# Editing a minibinder against a bacterial methyltransferase

The target is a bacterial methylated-DNA--protein-cysteine methyltransferase.

Target sequence: MNTENKKDRRRQQTMIYINIYKSPIGDIELFSDGKALIRLQFTGQKYAANTCNTDISHPHLPVFLQTKAWLDAYFSGTNPNNPPPLSPQGTAFRLEVWRILQTIPYGTTVTYGHIARHMANLRGIESLSAQAVGGAVGHNPISIIIPCHRVVGADGSLTGYAGGTERKAWLLALEKKNPLRISRTLLF

Starting binder: MKMTKEELIKEMEKTIKEMEKRAKEIVALLAKEDPEPNAKSVVLWNLSFLESDSRRFGRLVKRALNQ

This is the structural model for those sequences.
Amino acid sequence: MNTENKKDRRRQQTMIYINIYKSPIGDIELFSDGKALIRLQFTGQKYAANTCNTDISHPHLPVFLQTKAWLDAYFSGTNPNNPPPLSPQGTAFRLEVWRILQTIPYGTTVTYGHIARHMANLRGIESLSAQAVGGAVGHNPISIIIPCHRVVGADGSLTGYAGGTERKAWLLALEKKNPLRISRTLLF
Amino acid sequence: MKMTKEELIKEMEKTIKEMEKRAKEIVALLAKEDPEPNAKSVVLWNLSFLESDSRRFGRLVKRALNQ
Repeated sequence: MNTENKKDRRRQQTMIYINIYKSPIGDIELFSDGKALIRLQFTGQKYAANTCNTDISHPHLPVFLQTKAWLDAYFSGTNPNNPPPLSPQGTAFRLEVWRILQTIPYGTTVTYGHIARHMANLRGIESLSAQAVGGAVGHNPISIIIPCHRVVGADGSLTGYAGGTERKAWLLALEKKNPLRISRTLLF
Repeated sequence: MKMTKEELIKEMEKTIKEMEKRAKEIVALLAKEDPEPNAKSVVLWNLSFLESDSRRFGRLVKRALNQ
């Protein structure tokens, strides 16, 4: 009998750490494997992962301290340059979309169709569904740091953000270089 | 997906329009006397789309020649 298949240290030692960050637009739940940020989500957002009783609250985990420092800088109206290590999980297609999202510059937007066109171009195929791209964008596990809020409809519509259209509008307004004071009335 | 020659020409025209938009934005950013801190990243990002559309345009030309 071969015992090599029974030993997987990563499965036996895979622990999920959690923390809460208080943001101007609602509580943010942070999830980590101990080394990298795997999820950043607004409490109650669409597609949110549930916490479970085996999750370990660890507010001083180094990746969480780094994430919170990044968020503090971001919400102060700056473009931070030292994100925590990220390990988002998803299908190969979703991972490809999220990699492209990470290249969208602060203070700019792109359409779902432009992303789909870009991916099709890189693959050397005629077309990719903007709707399939939209699905991947909406399932982004690491909000804000993977900037899915920078993806908009061809008509400028803000649909498809898992955190809701009000939060998306707020984040875009922050990035447009408004003064440090971002009023909640911009969320309308 | 099989496109007609007319559809290929329309896609070529759309691709040219997108490439022109990207090229003009790049030139405007590079010509700016007081560039924003993120200008380099915005130039490179627009350049990546311009390059990928150039590959798309080449494919459309080759397909139109095979009609």

All structures and binding effects described here are computed predictions, not measurements.

## The binder's second helix and its neighbors

The first candidate combines E36R, S52N and R59K. In the starting binder, our initial baseline, loop residue Glu36 has no steady partner. On the second helix, Ser52 hydrogen-bonds to the target's His118 and Asn121, while Arg59 rests against target Gly124 and hydrogen-bonds to the Ile125 backbone. Predicted affinity falls sharply. No reliable complex emerges, and no single edit can be blamed.

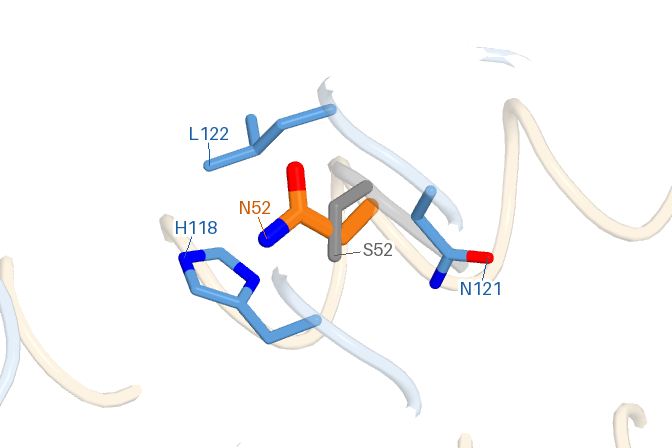
S52N laid onto the baseline pose near target His118, Asn121 and Leu122, with the old side chain gray, the new one orange and target residues blue. Each close-up shows one of several predicted models, with close polar atoms joined by dashes; the text counts only contacts that most of the models share.

Next come F49V, D53T and R59N. Besides Arg59, these replace Phe49, which lies against the target's His114 and His118, and Asp53, which forms a salt bridge with target Arg117 and a hydrogen bond with Asn121. The result is a large predicted loss. The pose is uncertain, perhaps because a ring and two charges disappear together.

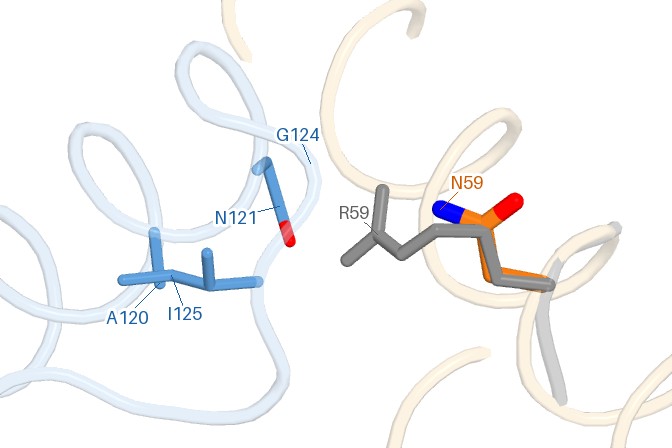
R59N laid onto the baseline pose beside target Ala120, Asn121, Gly124 and Ile125.

R22T accompanies F49V in the following candidate. Arg22, on the binder's first helix, only grazes target His114, one of Phe49's partners. Predicted affinity falls steeply, with no trustworthy pose. Valine may be too small to cover the histidines, though its effect is not isolated.

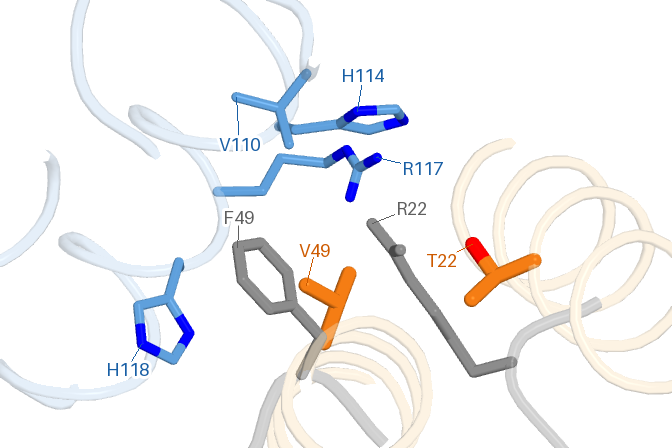
F49V and R22T with target Val110, His114, Arg117 and His118.

Another candidate carries S41D, W45Q and F49M. Ser41 brushes the target's Pro105, Trp45 spreads across its Thr103, Ile104, Pro105 and Val110, and Phe49 meets its histidines. A large predicted loss follows, and the binder cannot be placed with confidence. Flexible side chains probably substitute poorly for two broad rings on this partly hydrophobic surface.

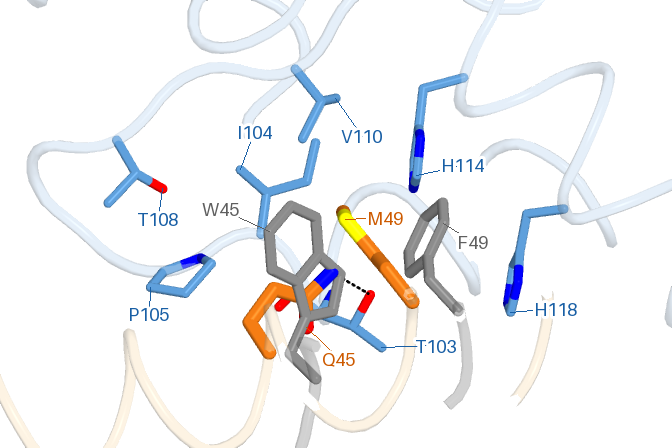
W45Q and F49M with target Thr103, Ile104, Pro105, Thr108, Val110, His114 and His118.

K21L, R22L and R59L turn three positive binder residues into leucine. Lys21 has no lasting contact, Arg22 skims target His114, and Arg59 holds the target's Gly124–Ile125 loop. Predicted affinity falls heavily. No dependable structure is available, but leucine's side chain cannot supply Arg59's hydrogen bond, which may contribute.

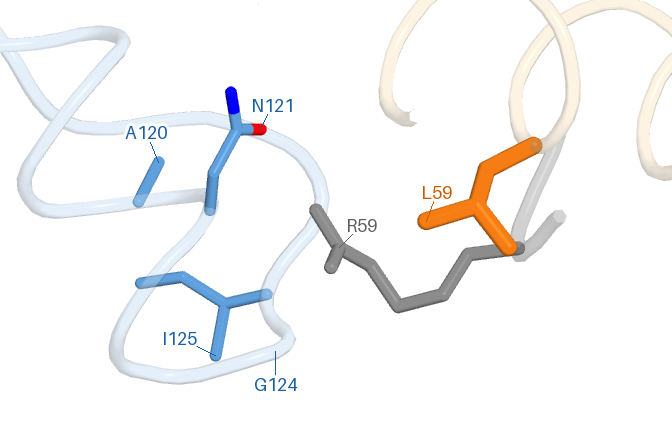
R59L beside target Ala120, Asn121, Gly124 and Ile125.

## Around the target's His114 and Gly124

R22W alone replaces the binder arginine that just reaches target His114. It gives a predicted loss. The tryptophan does press against His114, but the pose shifts, bringing binder Glu18 against target Arg117 and binder Glu36 against target Leu180. The ring may fit here only at a cost to the overall arrangement.

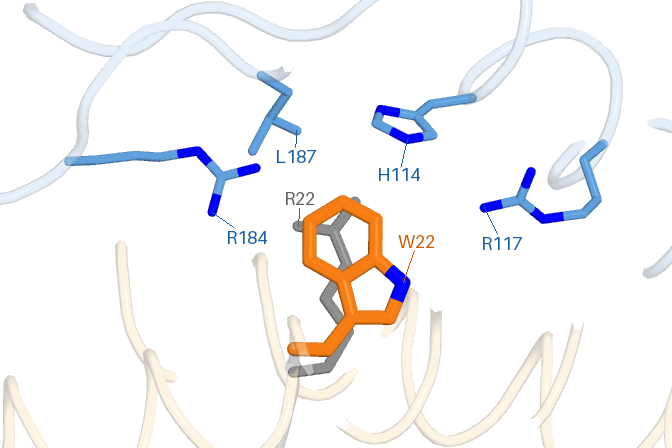
R22W with target His114, Arg117, Arg184 and Leu187.

The single edit R59Q tests the binder's contact with target Gly124 and the Ile125 backbone. The predicted loss is large, and no convincing pose forms. Lysine, asparagine and leucine also fared badly here, though alongside other edits. This baseline seems to need arginine's particular combination of reach and hydrogen-bond donors.

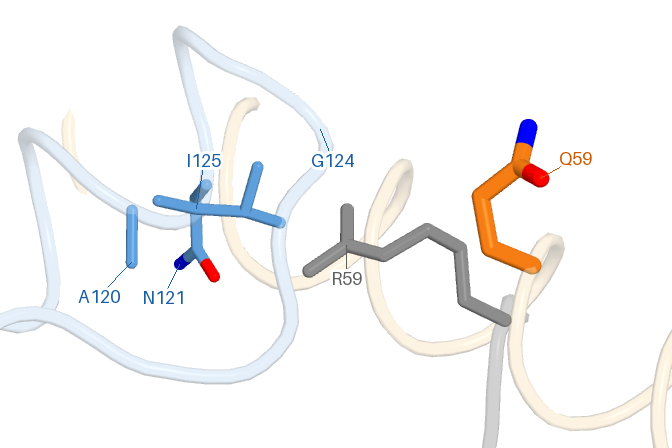
R59Q beside target Ala120, Asn121, Gly124 and Ile125.

## Around the target's Arg117 and Glu126

M3D and E11D alter two marginal contacts: Met3, in the binder's opening loop, grazes target Glu126, and first-helix Glu11 grazes target Arg117. Predicted affinity rises, and this candidate becomes the baseline. Asp11 still hardly reaches Arg117, while Asp3 sits near the like charge of Glu126. Binder Lys14 approaches Arg117, another like charge, and binder Arg56 adds a hydrogen bond to target Asn121. That bond may help, but the edited residues' own contacts do not explain the gain.

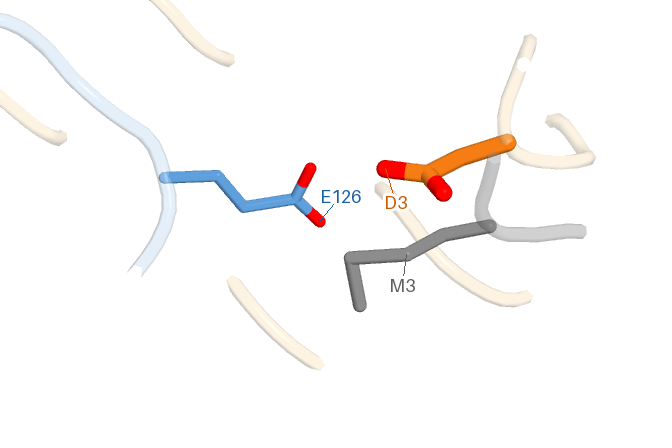
M3D beside target Glu126.

T15D and S52E make two binder hydroxyl positions acidic. Thr15 hydrogen-bonds to target Arg117, and Ser52 to target His118 and Asn121. Predicted affinity falls a long way, leaving no credible pose. An acid near arginine sounds attractive, but these charged groups may not reproduce the close fit of the hydroxyls.

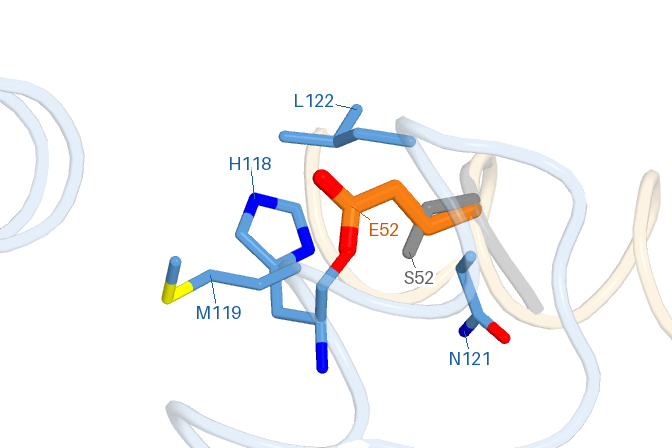
S52E laid onto the baseline pose near target His118, Met119, Asn121 and Leu122.

The next pair is N38D and R56D. Binder loop residue Asn38 hydrogen-bonds to the target's Tyr106 backbone. Arg56 lies against target Arg117 and Asn121 and hydrogen-bonds to Asn121 and the Glu126 backbone. The pair brings a large predicted loss and an unresolved pose. Aspartate would remove the like charge beside Arg117, but its short side chain donates no hydrogen bonds, probably the greater cost.

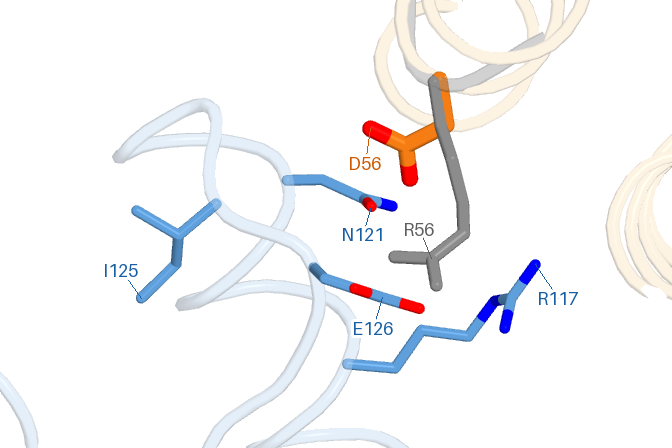
R56D laid onto the baseline pose near target Arg117, Asn121, Ile125 and Glu126.

## The target's histidines and the binder's first helix

D3M, E18D and F49Y arrive together. Binder Asp3 is near target Glu126, Glu18 lightly touches target His114 and Arg117, and Phe49 covers His114 and His118. This is a predicted gain, and all three edits enter the baseline. The restored Met3 rests on Glu126, Asp18 stays marginal, and Tyr49 leans on His118. Binder Asp11 now forms a salt bridge with Arg117, binder Lys14 settles against that arginine, and binder Val42 meets target Thr108. Relieving repulsion and adding a salt bridge could both help, but the credit is shared.

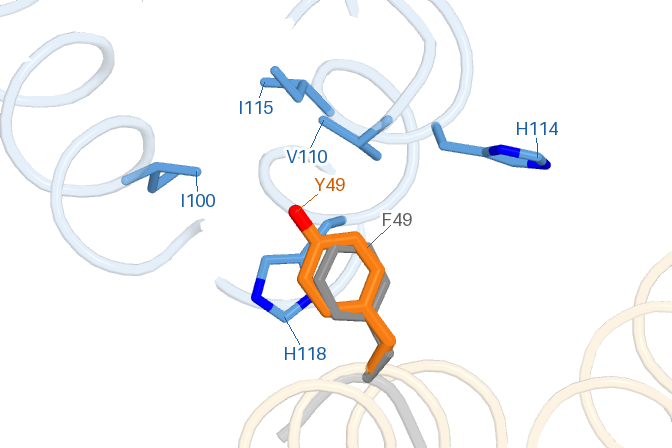
F49Y with target Ile100, Val110, His114, Ile115 and His118.

R22W is tried again on this baseline, where Arg22 still only skims target His114. Predicted affinity rises, so the edit is kept. Trp22 lies against His114, joined by binder Lys21 and a hydrogen bond from binder Asp18. Binder Trp45 takes over target Thr108 from Val42, and binder Arg59 leaves target Gly124. The same edit hurt earlier, so the intervening changes at binder positions 11, 18 and 49 presumably help accommodate the ring. An edit's value depends on its background.

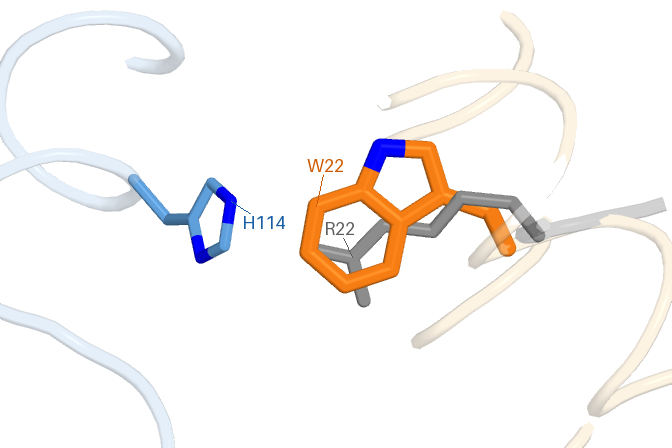
R22W beside target His114.

D11K reverses the charge of the binder's salt-bridge partner for target Arg117, while E36G changes a loop residue with no steady contact. A large predicted loss results. Lys11 only brushes target Glu126, and Gly36 finds no partner. Binder Lys14 and Thr15 let go of Arg117, although Asp18 and Asp53 gain contacts with it, and binder Asn38 trades the target's Tyr106 backbone for Asn79. Charge reversal is the likelier cause, but glycine could also loosen the loop.

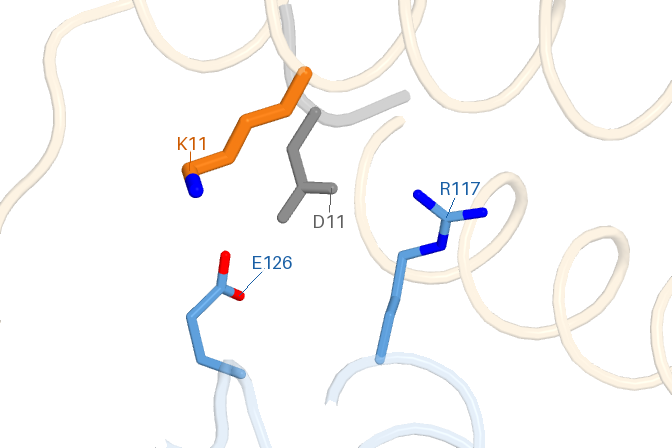
D11K with target Arg117 and Glu126.

## The binder's small polar residues and their surroundings

T15S removes a methyl group from the binder residue that hydrogen-bonds to target Arg117, and S41T adds one to the serine grazing target Pro105. Predicted affinity falls markedly, and no pose is well supported. Both hydroxyls survive, so the known contacts offer no clear explanation.

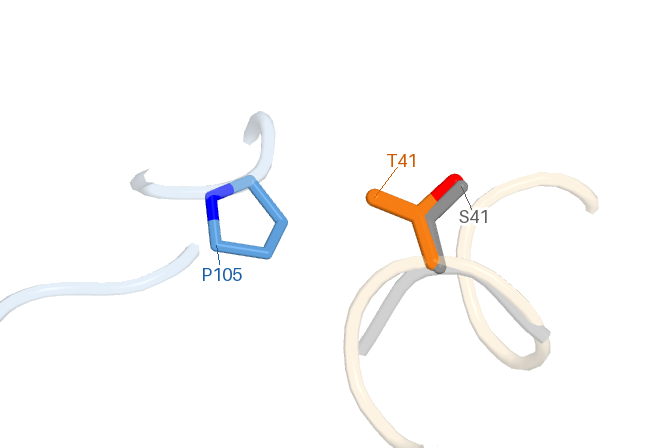
S41T laid onto the baseline pose beside target Pro105.

S52L, on its own, replaces the binder serine that hydrogen-bonds to target His118 and Asn121. The outcome is a predicted loss. Leucine nestles against target Asn121 and Leu122, but the hydrogen bonds are gone. Since asparagine and glutamate also appeared in losing candidates, this site likely favors small size as well as polarity.

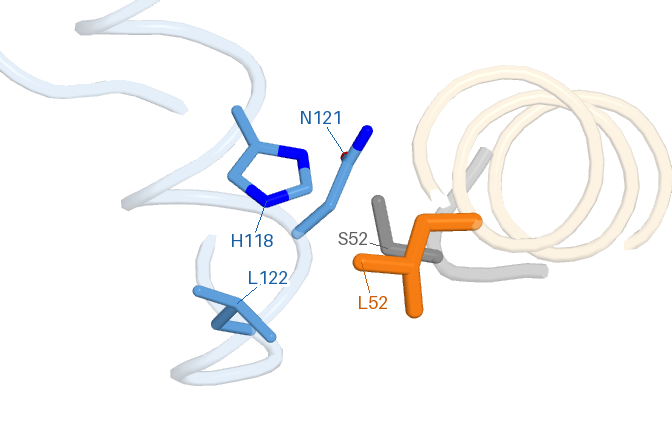
S52L with target His118, Asn121 and Leu122.

Another candidate joins W22Y, Y49F and R56H. Binder Trp22 and Tyr49 rest on target His114 and His118 respectively, and Arg56 hydrogen-bonds to target Asn121 and the Glu126 backbone. Predicted affinity falls sharply, with no reliable complex. Phenylalanine served in earlier baselines, so suspicion rests more on the smaller ring at 22 or histidine's shorter reach, though neither is isolated.

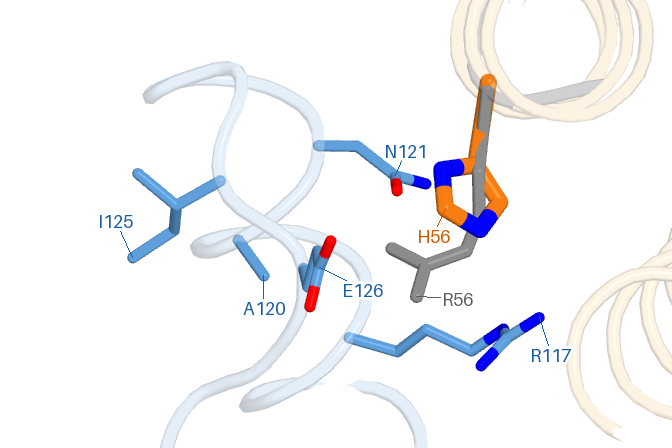
R56H laid onto the baseline pose near target Arg117, Ala120, Asn121, Ile125 and Glu126.

## The whole interface

The best design is the baseline carrying E11D, E18D, R22W and F49Y, with Met3 restored. It shows a large predicted gain over the start and a confidently modelled interface.

Final binder: MKMTKEELIKDMEKTIKDMEKWAKEIVALLAKEDPEPNAKSVVLWNLSYLESDSRRFGRLVKRALNQ

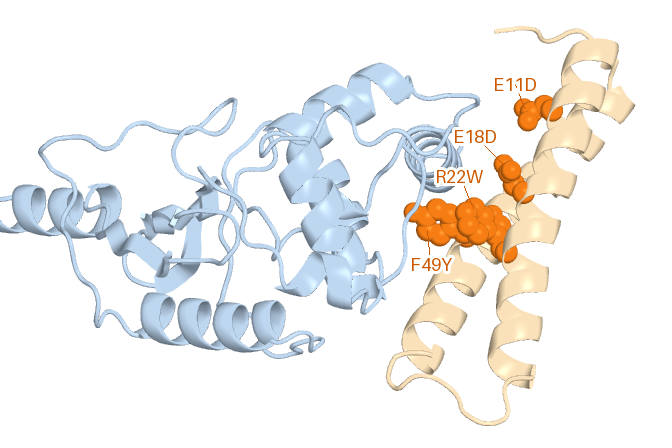
The whole final complex, with the target pale blue, the binder pale orange and side chains that differ from the start as orange spheres.

The predictions favor three aromatic residues on the binder: Trp45 across the target's Thr103–Pro105, Thr108 and Val110, Tyr49 on His118, and Trp22 on His114, the last only in a suitable background. Beside them, binder Val42 covers target Pro105 and binder Asn38 hydrogen-bonds to the Tyr106 backbone.

Around target Arg117, they favor short acids on the binder's first helix. Asp11 and Asp18 both form salt bridges with it in the final model, and Thr15 adds a hydrogen bond. Target Asn121 takes hydrogen bonds from the binder's small Ser52, from Asp53 and from the long Arg56, while binder Arg63 pairs with target Glu126. Arginine is also the safest choice at binder position 59, although it has no clear contact in the final model.

The predictions argue most directly against glutamine at binder position 59 and leucine at 52. With less certainty, because those edits came in groups, they discourage removing the rings at 45 and 49, shortening Arg56, replacing Thr15 or putting a positive charge at 11.